A loop proline, with an isoleucine and a lysine following it, marks this site on a fatty acid-binding protein-like target from Psoroptidia mites. The other main feature is a helical stretch rich in nonpolar side chains. The binder is a 114-residue nanobody, numbered sequentially along its chain rather than by an antibody scheme.

Target: MAQVIPNDERFFGKFKLISSDNFDAFLKEIGVGFMQRKAANLASPDLELIKEEDGWTTIKVKTPIKNVVNRFKLGEFFQETRVDGKVCKSKVTFEPPNKFIQMQWDDNLEIKYVREFVDNKINVTSTCNGVECLRVYERADK

Starting nanobody: QVQLVETGGGLVQPGGSLRLSCTASGFTVIDYVMTWYRQAPGKQRELVAVIAPRTRRTNYTDSVRGRFTISRDNTKNMVYLQMNSLKPEDTAVYYCNVWLSDSWGQGTQVTVSS

Here is the predicted structure of the unmutated complex.
């Protein structure tokens, strides 16, 4: 049964990373190597969330060579590539009134991302094997 | 079109120095995490140095820390790797790139041998 993202503009637009807590420990827990973790900790990628037609949602991370673009429908599996190049299976569900829960799997791990939309911010809690990271994004398109 | 061209490699004795250069076109190096990788024969490509966008924050793998320095010249849109106190184990093809890019240049060969 397909879920539909609520027609609520607060869930879409452009956001920039404004804080990051425990990200290195989280990346280490999911198996990201030392230098890739250092590179990731130096990056401050912008996010763009776009409501597409037919229930698709697009997340863009801009790079100079290509945008990293993931498209999904709520409740349906999709593939994505992790920062260390590992291909993972993901599924996103909506928890009313304001949370999107992403489950992500590879052969060895189960990873959870909870994106909570509060005011002009997204609080992203990432968890694997009890290791938790909080990254906060702030709306940048107004 | 995005291009990365690495130069400055060569044959050098142990203890010597080389400066590698990376000329970037199609994008502005100051806006991205820029990297140097190396690949020795029969080995996987290894990320050895990174530099933050807009700042001079850097990081290095332990095997090169204190010997290698990544830097950039924003006016020339170039990235450099200064390599000092070179060792035979530094022998590899060196590549620059934007972090997470899967588009590679030709690289530049560094050979450290007596």
């Amino acid at each position: 049964m397909a879920q539909v993202i609520p027609n609520d503009e607060r869930f879409f637009g452009k956001f920039k990373l404004i804080s990051s807590d425990n990200f290195d420990a989280f990346l280490k827990e999911i198996g990201v190597g030392f230098m890739q973790r250092k590179a990731a900790n130096l990056a401050s990628p912008d996010l763009e969330l776009i409501k597409e037609e037919d229930g698709w949602t697009t997340i863009k991370v801009k790079t100079p060579i290509k945008n990293v673009v993931n498209r999904f429908k709520l409740g349906e599996f999709f593939q994505e590539t992790r920062v260390d190049g590992k291909v993972c299976k993901s599924k996103v569900t909506f928890e009313p009134p304001n949370k999107f829960i992403q489950m992500q799997w590879d052969d060895n791990l189960e990873i959870k991302y909870v994106r909570e939309f509060v005011d002009n911010k997204i609080n992203v809690t990432s968890t694997c094997n009890g290791v938790e990271c909080l990254r906060v994004y702030e709306r940048a398109d107004k | 079109q995005v291009q990365l061209v690495e130069t400055g490699g060569g044959l050098v004795q142990p203890g010597g120095s080389l400066r590698l250069s990376c000329t970037a076109s199609g994008f502005t190096v100051i806006d991205y995490v820029m990297t140097w990788y190396r690949q020795a024969p029969g080995k996987q490509r290894e990320l050895v140095a990174v530099i933050a966008p807009r700042t001079r924050r850097t990081n290095y793998t332990d095997s090169v820390r204190g010997r290698f320095t990544i830097s950039r010249d924003n006016t020339k849109n170039m990235v450099y790797l200064q390599m000092n106190s070179l060792k035979p184990e530094d022998t590899a093809v060196y590549y620059c790139n934007v972090w997470l890019s899967d588009s590679w240049g030709q690289g530049t060969q560094v050979t450290v041998s007596s």

Every structure here is a model, and every verdict on binding comes from computation rather than measurement. Each step is made on the running best and compared with it.

The first step changes the binder's Tyr32 to Asp in CDR1, where the ring lies against the target's Thr63 and Pro64. Evaluated in the model, the change hurts binding badly. Asp32 still reaches Pro64 but loses Thr63, and a short, charged side chain is probably a poor cover for this uncharged patch.

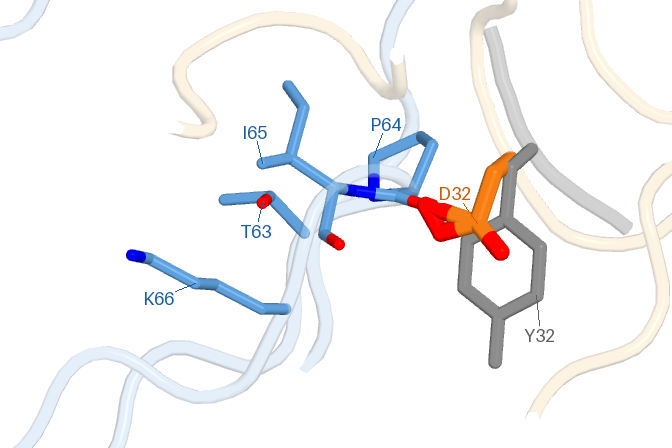
Tyr32 to Asp beside target Thr63, Pro64, Ile65 and Lys66, with the old side chain gray, the new one orange and the target's residues blue. Here and below, any dashes link polar atoms that lie close in one sampled model; the text counts only contacts that most of the models share.

Next come Pro53 to Ala and Arg57 to Thr in CDR2, with Ser101 to Phe in CDR3. Pro53 grazes the target's Leu42, Arg57 rests on it, and Ser101 meets the target's Ile65. In silico, this looks like a major downgrade. The model finds no reliable placement for the nanobody, and the loss cannot be assigned to any one change.

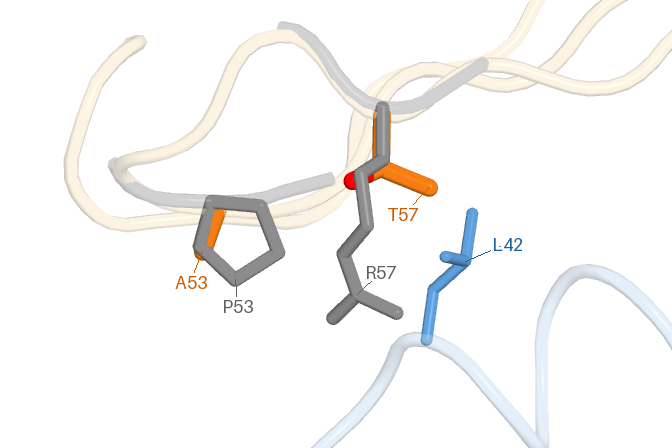
Arg57 to Thr and Pro53 to Ala near target Leu42, overlaid on the earlier pose.

The third step combines Phe27 to Tyr in CDR1 with Val98 to Arg and Ser101 to Arg in CDR3. Phe27 and Val98 both touch the target's Pro64, and Ser101 touches Ile65. Predicted recognition is far poorer, and the docking is again uncertain. Arginines near the target's Lys66 could be unwelcome, though this combination cannot establish that.

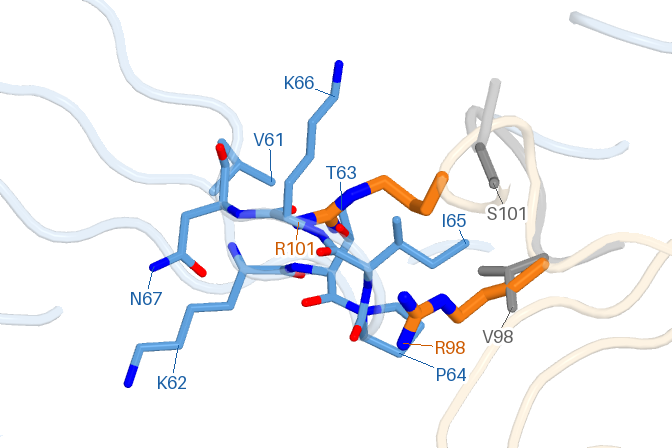
Ser101 to Arg and Val98 to Arg along target Val61 to Asn67, overlaid on the earlier pose.

Leu100 to Ile alters a CDR3 residue that leans on the target's Val83. Against the running best, it computes as much worse, with no dependable pose. Both side chains are equally large and similarly greasy, so I suspect shape: isoleucine branches next to the backbone and may constrain the loop.

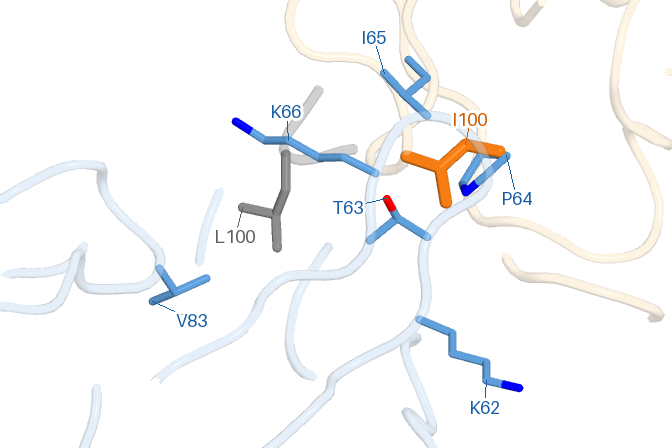
Leu100 to Ile with target Val83 and Lys62 to Lys66, overlaid on the earlier pose.

Ser101 to Ile acts alone on the serine that meets the target's Ile65. This change strongly disfavors predicted binding and leaves no convincing complex. A nonpolar neighbor evidently does not guarantee room for a bigger nonpolar residue. The starting design remains the running best.

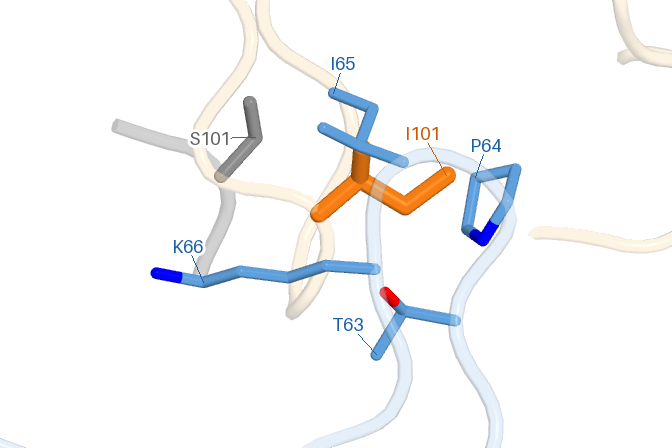
Ser101 to Ile beside target Thr63 to Lys66, overlaid on the earlier pose.

Over in CDR2, the next step is Asn59 to Phe, at a position touching the target's helical Lys38. When evaluated computationally, it helps binding. Phe59 keeps Lys38 and adds Leu42, plausibly because a ring can cover both the lysine's hydrocarbon stem and the leucine. Elsewhere, the binder's Val2 gains Pro64, while its Trp99 trades a hydrogen bond to Gln36 for packing and slips off Ala43 and Val83. Phe59 is carried forward.

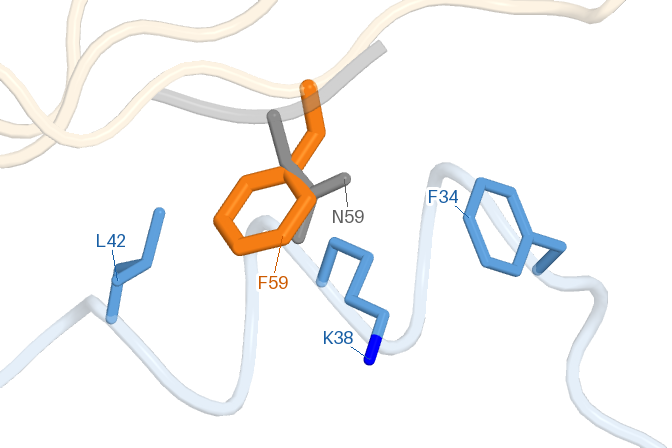
Asn59 to Phe with target Phe34, Lys38 and Leu42.

Trp99 to Thr replaces the CDR3 ring that now sits on the target's Gln36, Ala39 and Ala40. The calculation makes this a steep downgrade, with no trustworthy docking. Alanines leave a helix face shallow and open, and threonine is probably too small to cover it.

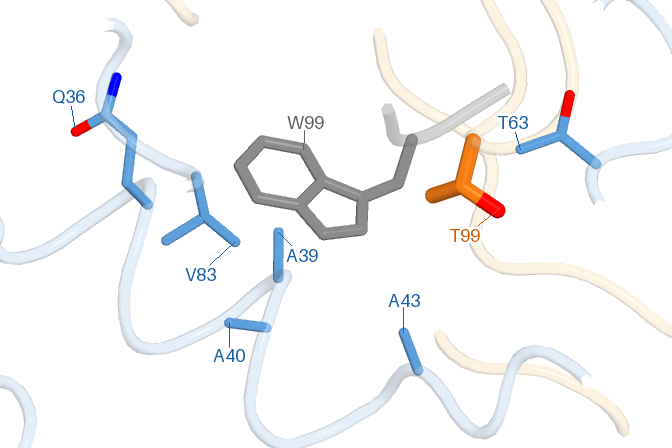
Trp99 to Thr near target Gln36, Ala39, Ala40, Ala43 and Val83, overlaid on the earlier pose.

Val50 to Ala shortens a CDR2 residue that, in the running best, contacts the target's Met35 and Ala39. Modelled recognition is much poorer, and the nanobody's position becomes uncertain. Removing the valine's methyl groups likely leaves a gap against the helix.

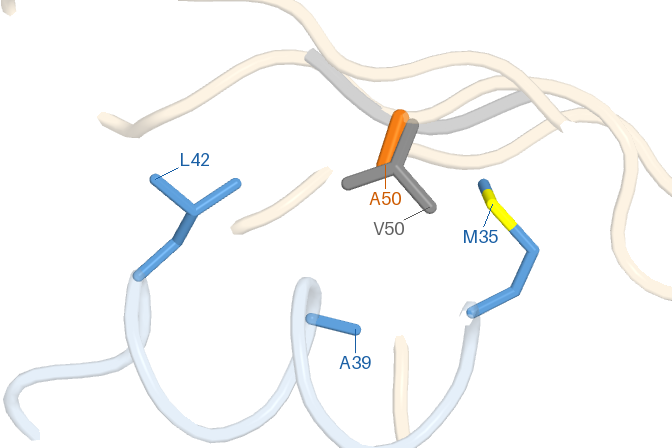
Val50 to Ala with target Met35, Ala39 and Leu42.

Phe27 to Tyr now appears by itself, adding a hydroxyl to the ring on the target's Pro64. Relative to the running best, the prediction is far worse. Tyr27 moves to Ile65, the binder's Val2 loses both Pro64 and Ile65, and Val50 loses Ala39, although Trp99 recovers Ala43 and its hydrogen bond to Gln36. The hydroxyl may be hard to accommodate in this nonpolar cluster.

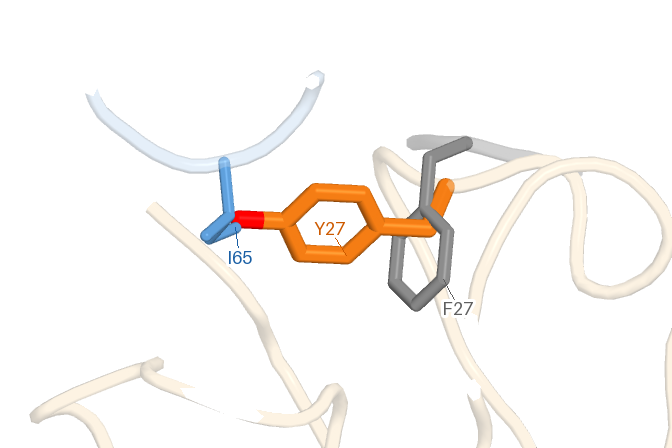
Phe27 to Tyr beside target Ile65, with the old binder overlaid on the new pose.

Trp99 to Tyr puts a different ring at the position covering the target's Gln36, Ala39 and Ala40. The change favors binding in the model. Tyr99 keeps both alanines, reaches Val83, and hydrogen bonds to the side chain and backbone of Gln36. The binder's Phe27 also picks up Ile65 and its Ser103 picks up Lys66, while Val2 leaves Pro64. A slimmer ring may seat better here, and the polar contacts may contribute. Tyr99 joins Phe59 in the running best.

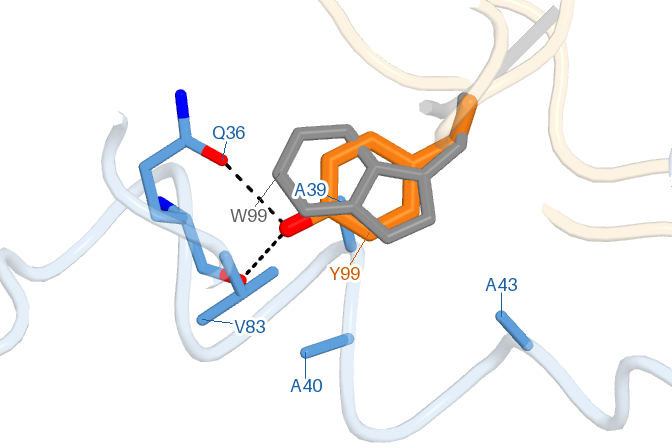
Trp99 to Tyr with target Gln36, Ala39, Ala40, Ala43 and Val83.

Pro53 to Leu changes the CDR2 proline that only brushes the target's Leu42. Assessed by prediction, it hurts binding severely. Leu53 makes no lasting contact, and Phe27 loses Ile65 while Tyr99 gains Ala43. These shifts hardly explain so large a drop; perhaps the proline holds CDR2 in shape.

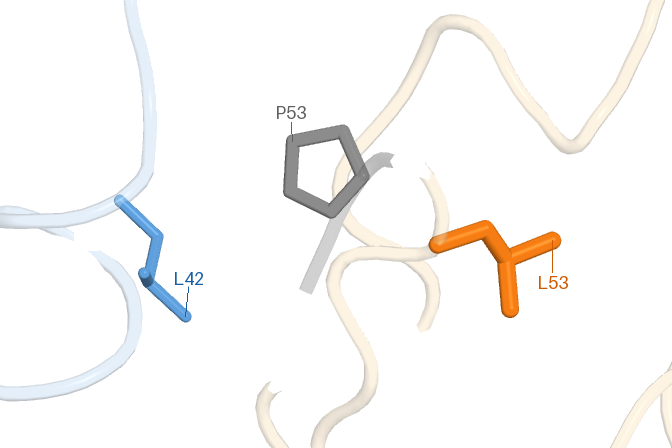
Pro53 to Leu near target Leu42.

The following step brings Tyr32 to Trp, Val33 to Phe and Phe59 to Leu. On the target, Tyr32 touches Pro64, Val33 nestles against Ala39, Leu42 and Ala43, and Phe59 covers Lys38 and Leu42. Checked in silico, the trio is a large downgrade with no settled pose. A ring at position 33 might crowd the helix, but none of these changes is isolated.

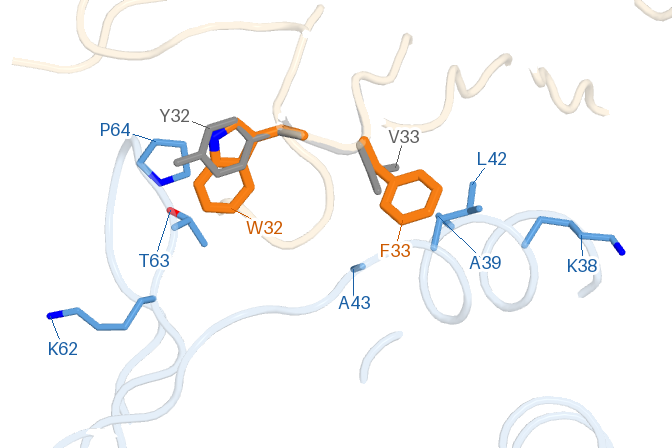
Val33 to Phe and Tyr32 to Trp near target Ala39, Leu42, Ala43 and Pro64, overlaid on the earlier pose.

Another combination is Tyr32 to Arg, Tyr99 to Trp and Leu100 to Phe. Tyr32 lies on Pro64, Tyr99 bonds to Gln36 and covers Ala39, Ala40 and Val83, and Leu100 now meets the target's Pro45. Computed recognition is far poorer, without a credible placement. Trp99 docked in earlier designs, so I suspect the other changes or the combination.

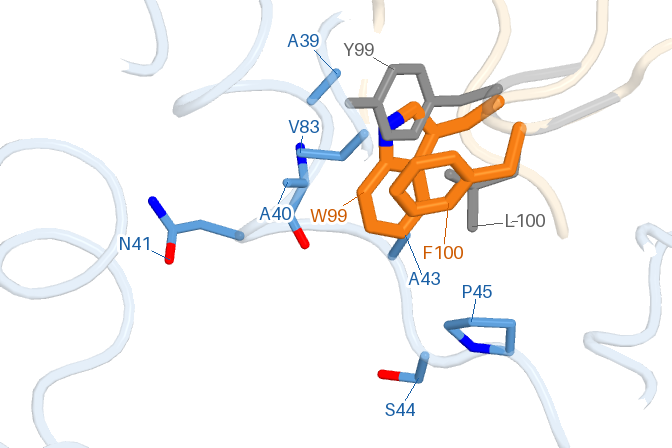
Tyr99 to Trp and Leu100 to Phe near target Ala39, Ala40, Pro45 and Val83, overlaid on the earlier pose.

Then come Tyr32 to Trp, Asn97 to Ser and Tyr99 to Phe. Tyr32 and Tyr99 start from the contacts just described, and Asn97 in CDR3 barely reaches the target's Ile65. Set against the running best, this is predicted to be better. Trp32 spans Thr63 and Pro64, Ser97 has no steady contact, and Phe99 retains Ala39, Ala40 and Val83. The binder's Ser101 gains a hydrogen bond to the Lys66 backbone, and Ser103 adds Ile65. Credit cannot be divided, but the hydrogen bonds from position 99 to Gln36 appear dispensable in this setting. All three changes are kept.

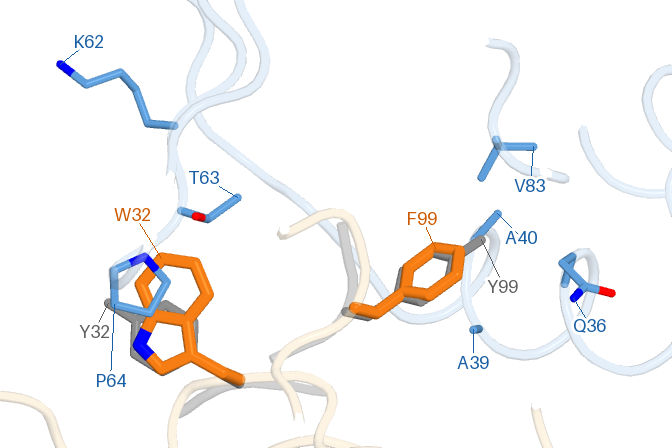
Tyr99 to Phe and Tyr32 to Trp with target Gln36, Ala39, Ala40, Thr63, Pro64 and Val83.

Phe27 to Tyr, Ser101 to Ile and Ser103 to Pro all concern the target's proline loop. Phe27 covers Pro64 and Ile65, Ser101 bonds to the Lys66 backbone, and Ser103 touches Ile65 and Lys66. Together they heavily disfavor predicted binding. Tyr27 and Pro103 hold no steady contact, and Ile101 lies against Ile65 and Lys66 without the hydrogen bond. The binder's Leu4 loses Ile65, though Trp104 gains it and Phe99 adds Ala43. Tyr27 and Ile101 each fared badly alone, so Pro103 need not be to blame.

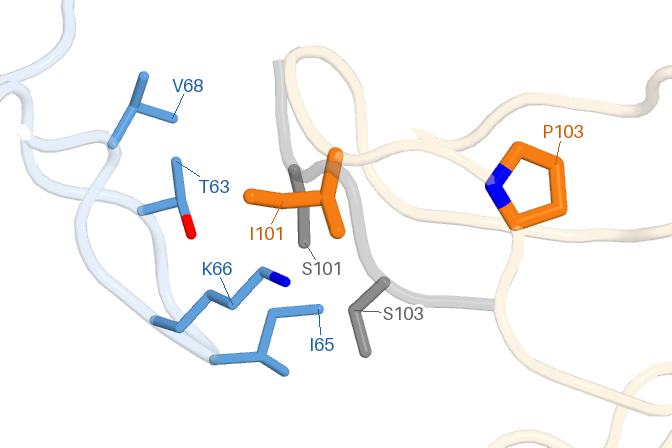
Ser101 to Ile and Ser103 to Pro with target Thr63, Ile65, Lys66 and Val68.

The overall best design therefore differs from the start by Tyr32 to Trp, Asn59 to Phe, Asn97 to Ser and Trp99 to Phe. It is predicted to bind far better, with a confidently modelled interface.

Final nanobody: QVQLVETGGGLVQPGGSLRLSCTASGFTVIDWVMTWYRQAPGKQRELVAVIAPRTRRTFYTDSVRGRFTISRDNTKNMVYLQMNSLKPEDTAVYYCSVFLSDSWGQGTQVTVSS

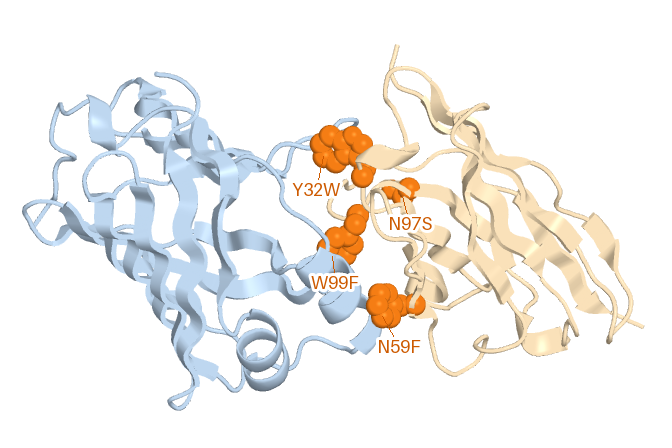
The final complex, target pale blue and binder pale orange, with side chains that differ from the start as orange spheres.

The predictions favor close nonpolar cover over two parts of this target. On the helix, they favor phenylalanine at binder position 59 across Lys38 and Leu42, and a ring, preferably tyrosine or phenylalanine, at 99 over Ala39, Ala40 and nearby Val83. Val33, Val50 and framework Leu47 complete that face, which runs from Met35 to Ala43. On the target's Thr63 to Lys66 loop, they favor Phe27 and a large aromatic at 32, supported by Val2, Leu4 and Val98, with small polar residues at 101 to 103 meeting Lys66. They also favor keeping the binder's Pro53 and Leu100. The changes they argue against are shrinking 50 or 99, putting a charge at 32, adding a hydroxyl at 27 and adding bulk at 101.